Interviewer: The target is a bacterial cytidine deaminase, with this sequence: MTEPTLDDYKTLLAAAEAVKERAYAPYSRFRVGAAVLAKSGVSYSGCNVENVSFGLTLCAERVALASAVAAGEREFLAVAIATDKDEPVSPCGACRQVLAEFGGDMVVVLPGKNGPTLRPLDSLLPSGFGPADLPPPGGAPPPKE

The starting design is a 72-residue minibinder: SITRLVQRKFPGYARIASSRVQRLLELADDPDLSNEENRNFIVHRLRKLKREASGEERALIQEAIKAVKAAQ

Folding the sequences together gives this model.
């Protein structure tokens, strides 16, 4: 799979919506579901798993990505994000960077009024122009928090 | 439609445009994606593909970008 169709994006967003219902969010009461679409065409879902120590909370996007990597996936086309809000909610800065490790070409798929809202992941990265703005080549260490 | 406009300017469209470019123009013509934010996404992706392309495909992508922006 090289370029997803609209139906692929809609299916991915529906998967994110479904897994959102399983979120563990007793502290924020804010549920998030995510689904990543691998180049293989297989999708992997995750939801937020909160911790009383907020620095240990796992975001939905990270859980979905980690599941895909554990299954052997290394190349991703899209990530869909669904929340309890009706309007689109972009990934947070830390999750943007974690996703960007696997390619800034990834499409962020969000809810919209008539259909999904699509955003390129690399347009959501907050850094100014510089040599490290793109995902590093394999083997690069993760950025500090 | 945007695809038809580009096909008129480039009669060899099916040969010239990569499958990635063709897919993006199909998204651009989809009424469920008919908003400014999705047009901006499509323009962004076309610009990236333009940097990788050469010859007739590069020219085709340039016209496609103009057409998508004009649909606003």
């Amino acid at each position: 799979m090289t370029e997803p169709t609209l139906d692929d994006y809609k299916t991915l967003l529906a998967a994110a919506e479904a897994v959102k219902e399983r979120a563990y969010a007793p502290y924020s009461r804010f549920r998030v579901g995510a689904a990543v679409l691998a180049k293989s065409g297989v999708s992997y879902s995750g939801c937020n798993v909160e911790n009383v120590s907020f620095g240990l909370t796992l975001c939905a996007e990270r859980v979905a990505l980690a599941s895909a990597v554990a299954a052997g996936e290394r190349e991703f086309l899209a990530v869909a994000i669904a929340t309890d809000k009706d309007e689109p909610v972009s990934p947070c800065g830390a999750c943007r960077q974690v996703l960007a490790e696997f390619g800034g070409d990834m499409v962020v798929v969000l809810p919209g009024k008539n259909g999904p809202t699509l955003r390129p992941l690399d347009s959501l990265l907050p850094s100014g122009f510089g040599p490290a703005d793109l995902p590093p080549p394999g083997g690069a260490p993760p950025p500090k928090e | 439609s945007i695809t038809r406009l580009v096909q008129r300017k480039f009669p060899g469209y099916a040969r010239i445009a990569s499958s990635r470019v063709q897919r993006l123009l199909e998204l651009a013509d989809d009424p469920d994606l008919s908003n400014e934010e999705n047009r901006n996404f499509i323009v962004h992706r076309l610009r990236k593909l333009k940097r990788e392309a050469s010859g007739e495909e590069r020219a085709l992508i340039q016209e496609a970008i103009k057409a998508v922006k004009a649909a606003q």

Where do they meet?

Designer: The structures and effects on binding are all computed, with nothing measured in an assay. The site combines the target's N-terminal region, around Glu3 and Leu6, with strands carrying Val107 and Thr117 to Pro120. The binder's second helix and the following loop cover the first part. Its third helix lies across the strands and reaches the target's acidic Asp105 and Asp122.

Interviewer: The first trial is L24M, in the second helix. How does it fare?

Designer: It is predicted to be beneficial and joins the parent sequence, the best design so far. The binder's Leu24 only grazes the target's Glu3, and the more flexible methionine has no lasting target contact, so the contacts don't explain the gain.

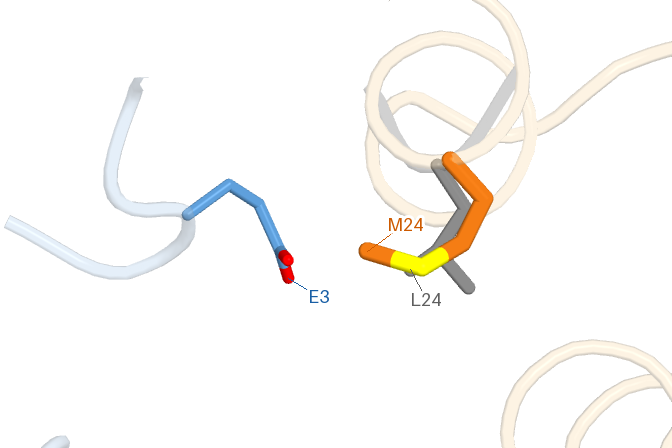
L24M beside the target's Glu3, with the old side chain in gray, the new one in orange and target residues in blue. Only one of the repeated predictions is pictured each time, with dashes for its possible hydrogen bonds; the text counts only contacts that most of the models share.

Interviewer: What about its neighbour, with R23F?

Designer: That ranks far lower and is dropped. The binder's Arg23 hydrogen-bonds to the backbone of the target's Glu3 and rests against Glu3 and Thr5. With phenylalanine, the binder cannot be placed reliably. A rigid ring with no hydrogen-bond donor probably suits this polar, acidic edge poorly.

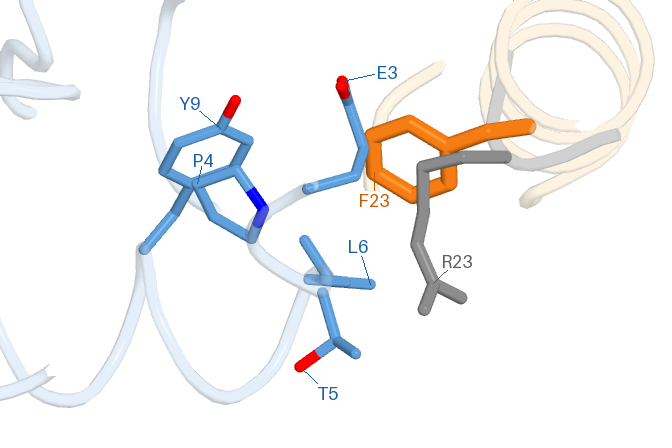
R23F with the target's Glu3, Pro4, Thr5, Leu6 and Tyr9.

Interviewer: What does H44Y do in the third helix?

Designer: It is predicted to be neutral, so histidine stays. The binder's His44 lies against the target's Pro120 and hydrogen-bonds to Asp122. Tyrosine does both and also reaches the target's Ser123, while the binder's Arg23 gains a bond to the backbone of target Pro4. Either polar ring seems able to fill this role.

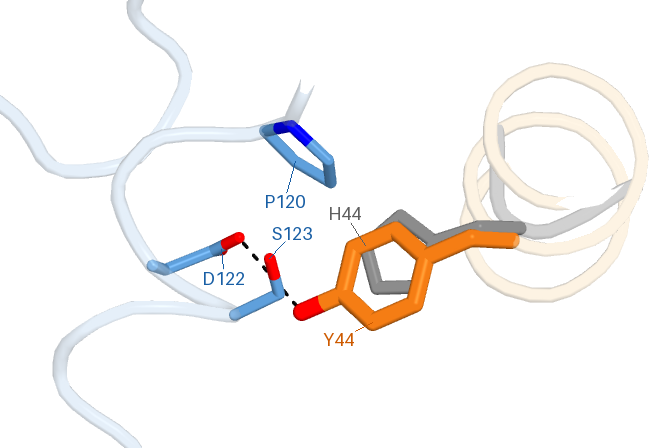
H44Y with the target's Pro120, Asp122 and Ser123.

Interviewer: And R20Q+R45A, one mutation in each of those helices?

Designer: The pair is predicted to impair binding severely and is not kept. The binder's Arg20 forms a salt bridge with the target's Glu3, and its Arg45 hydrogen-bonds to the backbone of target Asp105. Without them, no dependable pose emerges. Removing two positive charges near acidic residues may be the cause, but neither mutation can be blamed alone.

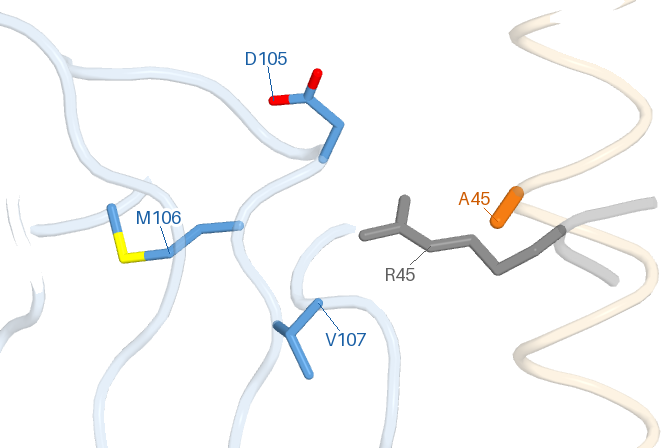
R45A with the target's Asp105, Met106 and Val107.

Interviewer: How does R20H+L27M do, with both in the second helix?

Designer: It ranks far below the parent sequence. The binder's His20 touches the target's Thr2 instead of pairing with Glu3. Where its Leu27 sits against target Leu6, Met27 only brushes target Tyr9 and Leu118. The bond from binder His44 to target Asp122 also disappears. Lost charge pairing and looser hydrophobic packing could both contribute.

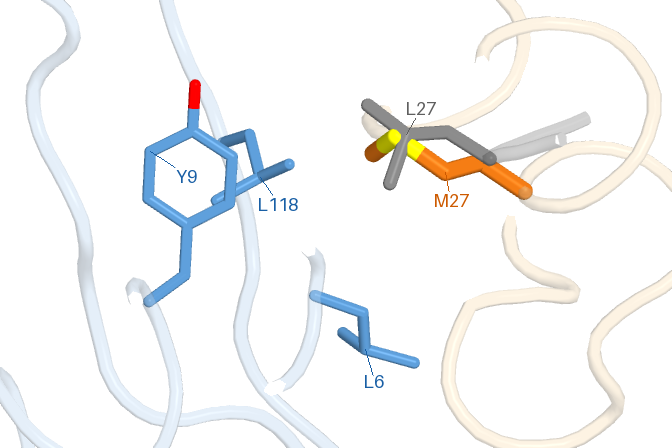
L27M with the target's Leu6, Tyr9 and Leu118.

Interviewer: What happens with D30E, at the end of that helix?

Designer: It is predicted to be deleterious, and the parent sequence stands. The longer acid still leans on the target's Leu6 and adds a bond to its backbone. The binder's Leu27, Asp32 and Asn35 gain contacts with the target's Tyr9, Asn114 and Thr117, respectively. However, binder Arg23 loses its bond to target Glu3 and its contact with Thr5, and binder Asp32 loses a salt bridge to target Lys10. The exchange apparently doesn't pay here.

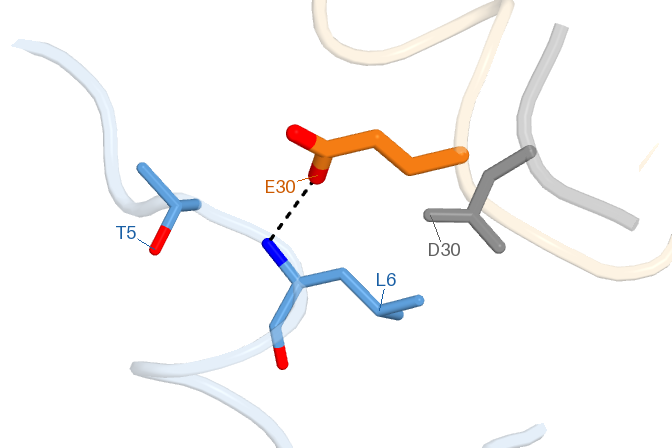
D30E with the target's Thr5 and Leu6.

Interviewer: And I42M, in the third helix?

Designer: It ranks about level and is not adopted. Neither hydrophobic side chain makes steady contact with the target, which fits the lack of change.

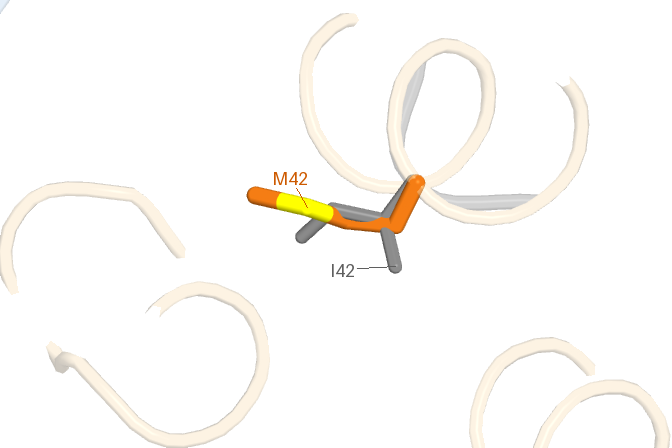
I42M, with no target residue close enough to draw.

Interviewer: What about D30E+P31V, which extends into the following loop?

Designer: This is expected to be a much stronger binder, and both mutations enter the parent sequence. The binder's Glu30 keeps the contact with target Leu6. Its Pro31 has no steady partner, whereas Val31 lightly touches the target's Leu6 and Leu118. The gains and losses elsewhere match those of D30E alone.

Since D30E alone ranks lower, valine makes the difference, at least alongside Glu30. Its light contacts seem too modest to explain so much, so replacing the rigid proline may also let the loop settle better.

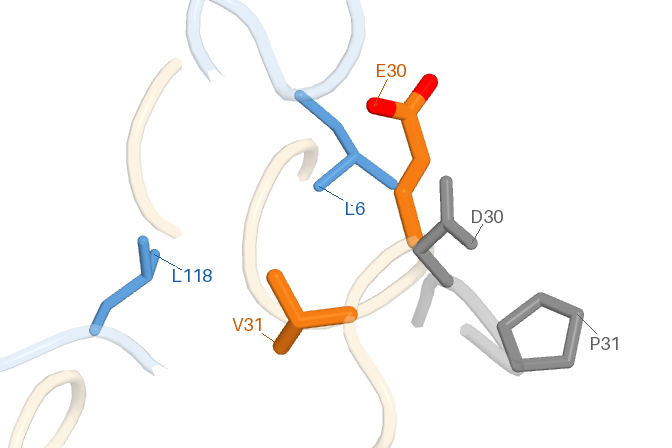
D30E+P31V with the target's Leu6 and Leu118.

Interviewer: How does S54R fare, in the loop after the third helix?

Designer: The prediction is neutral, and serine remains. Neither residue engages the target, so the added positive charge has no evident partner there.

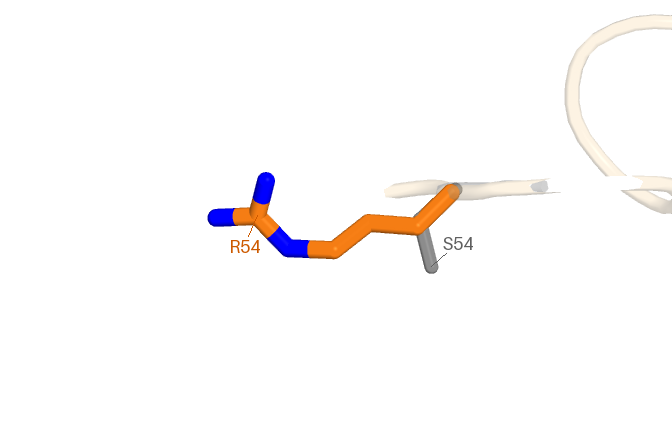
S54R, with no target residue near enough to show.

Interviewer: What comes of H44Y+K50R, both in the third helix?

Designer: Predicted binding is essentially unchanged, and neither is kept. In this parent sequence, the binder's His44 simply rests on the target's Pro120. Tyrosine preserves that and adds a hydrogen bond to target Asp122, while binder position 50 stays off the interface as lysine or arginine. An extra hydrogen bond need not help, perhaps because water competes for it.

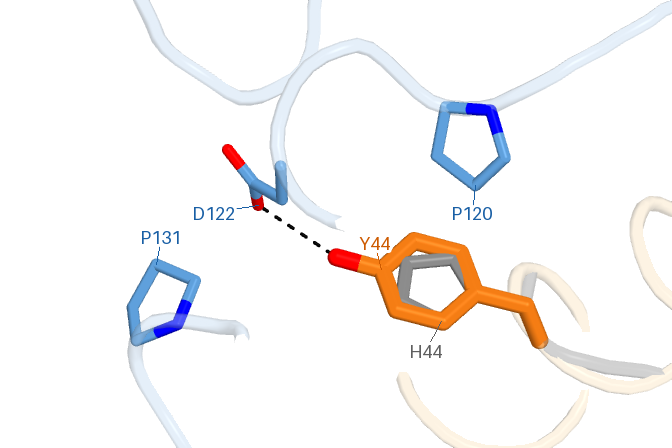
H44Y with the target's Pro120, Asp122 and Pro131, the old binder laid onto the new pose.

Interviewer: And N38S+R45F, along the same helix?

Designer: They are predicted to destabilize the complex greatly and are discarded. The binder's Asn38 hydrogen-bonds to the backbone of the target's Pro116 and Leu118, while its Arg45 now only skims target Asp105 and Val107. The mutant has no trustworthy pose. Serine may be too short to bridge those backbone groups, though the phenylalanine could share the blame.

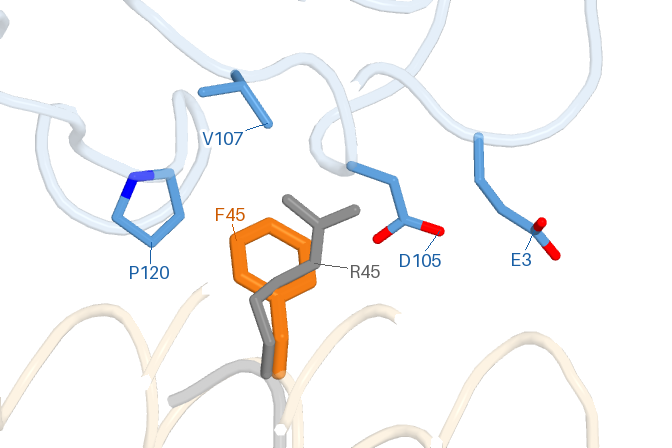
R45F with the target's Glu3, Asp105, Val107 and Pro120.

Interviewer: What does A67N do in the fourth helix?

Designer: It is predicted to be neutral, so alanine stays. Neither the small methyl group nor the polar amide has a lasting contact with the target.

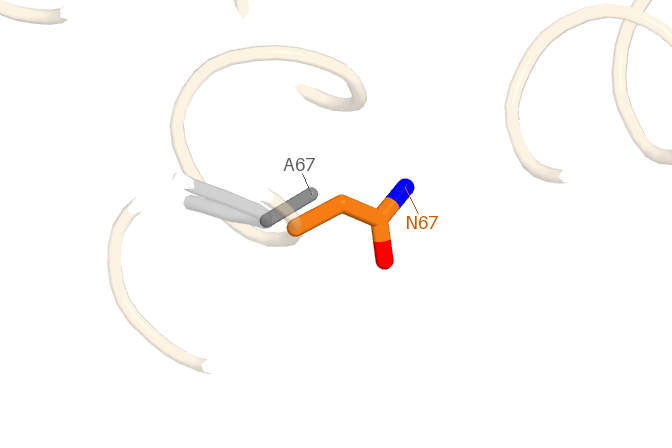
A67N, with no target residue within drawing range.

Interviewer: How about E30I+R45Y, in the second and third helices?

Designer: That is expected to be a much weaker binder and is set aside. The binder's Ile30 still meets target Leu6, and Tyr45 rests on target Pro120 in place of arginine's faint contacts. Binder Arg23 gains a salt bridge to target Glu3, but binder Leu27 loses both Leu6 and Tyr9 of the target. That lost packing may matter most, though the trial cannot say which mutation causes it.

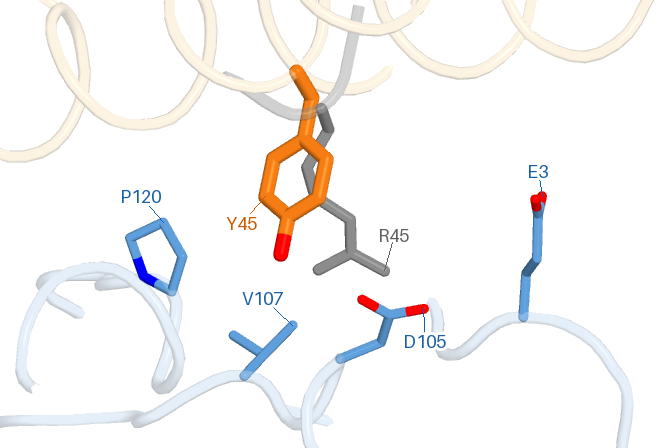
R45Y with the target's Glu3, Asp105, Val107 and Pro120.

Interviewer: What happens with N38L alone?

Designer: It ranks far lower, and asparagine is retained. Leucine lies against the target's Leu118, but its side chain cannot hydrogen-bond to the backbone there or at Pro116. The binder's Asp32 and Asn35 also lose target Asn114 and Thr117, although its Glu30 and Val31 engage target Leu6 more closely. Leucine is similar in size to asparagine, which suggests that the amide chemistry is what this backbone needs.

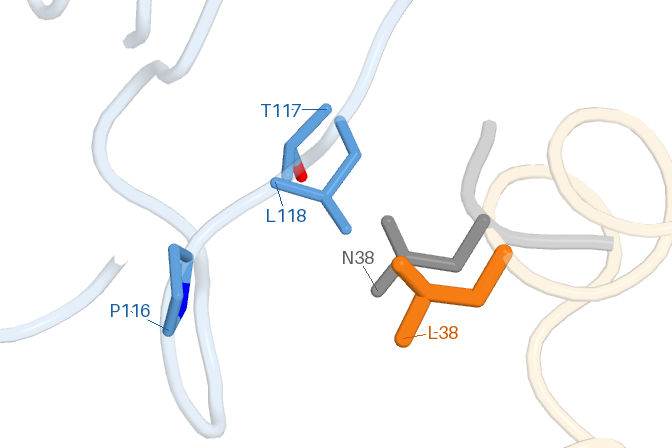
N38L with the target's Pro116, Thr117 and Leu118.

Interviewer: And E30L+V31D, where the second helix meets the loop?

Designer: The pair is predicted to be strongly deleterious and is not carried forward. The binder's Leu30 makes less contact with target Leu6 than glutamate does, Asp31 loses valine's light contacts, and Leu27 comes away from target Tyr9. A carboxylate probably fits poorly beside the target's Leu6 and Leu118, but its effect is not isolated.

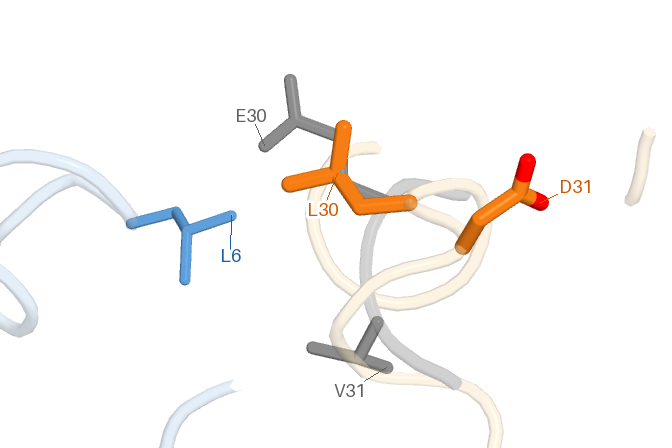
E30L+V31D with the target's Leu6, the old binder laid onto the new pose.

Interviewer: What does F41I do, in the middle of the third helix?

Designer: It is predicted to impair binding greatly, so phenylalanine stays. Both side chains touch the target's Val107, Leu118, Arg119 and Pro120. The mutant even adds packing between binder Glu37 and target Arg119, and a salt bridge between binder Lys48 and target Asp105. Those contacts don't explain the drop. Plausibly, the broad ring covers this patch more fully than a smaller, branched side chain.

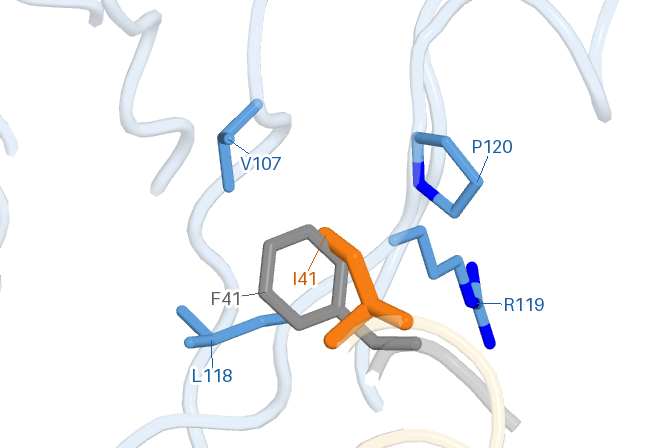
F41I with the target's Val107, Leu118, Arg119 and Pro120.

Interviewer: Which design is best overall?

Designer: The one carrying L24M+D30E+P31V, which ranks far higher than the start and has a confidently predicted interface. Its sequence is: SITRLVQRKFPGYARIASSRVQRMLELADEVDLSNEENRNFIVHRLRKLKREASGEERALIQEAIKAVKAAQ

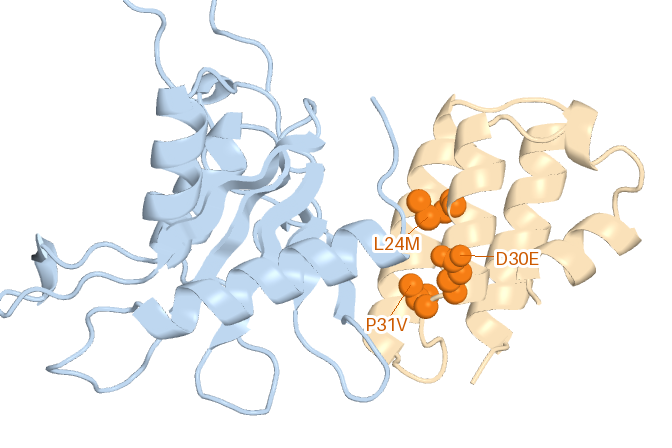
The whole final complex, with the target in pale blue, the binder in pale orange and the side chains changed by L24M+D30E+P31V as orange spheres.

Interviewer: So what does this target want from a binder?

Designer: The predictions favor an aromatic ring at binder position 41, over the target's Val107 and Leu118 to Pro120, and asparagine at 38 to bond with the backbone of target Pro116 and Leu118. They also favor arginine over phenylalanine at binder position 23, beside target Glu3. Single mutations support all three.

Near the target's Leu6, they favor the binder's Leu27 and its Glu30 paired with Val31, with Met24 helping for reasons unclear. Binder position 44 accepts histidine or tyrosine, while the binder's Glu37 and Lys48 supply opposite charges to the target's Arg119 and Asp122.

They disfavor a hydrophobic substitute for the binder's Asn38 or a smaller one for Phe41, and the substitutions away from the interface at 42, 54 and 67 offer nothing. Replacing the binder's Arg20 or Arg45, making position 30 hydrophobic or putting an acid at 31 also looks unfavorable, although that evidence comes only from paired mutations.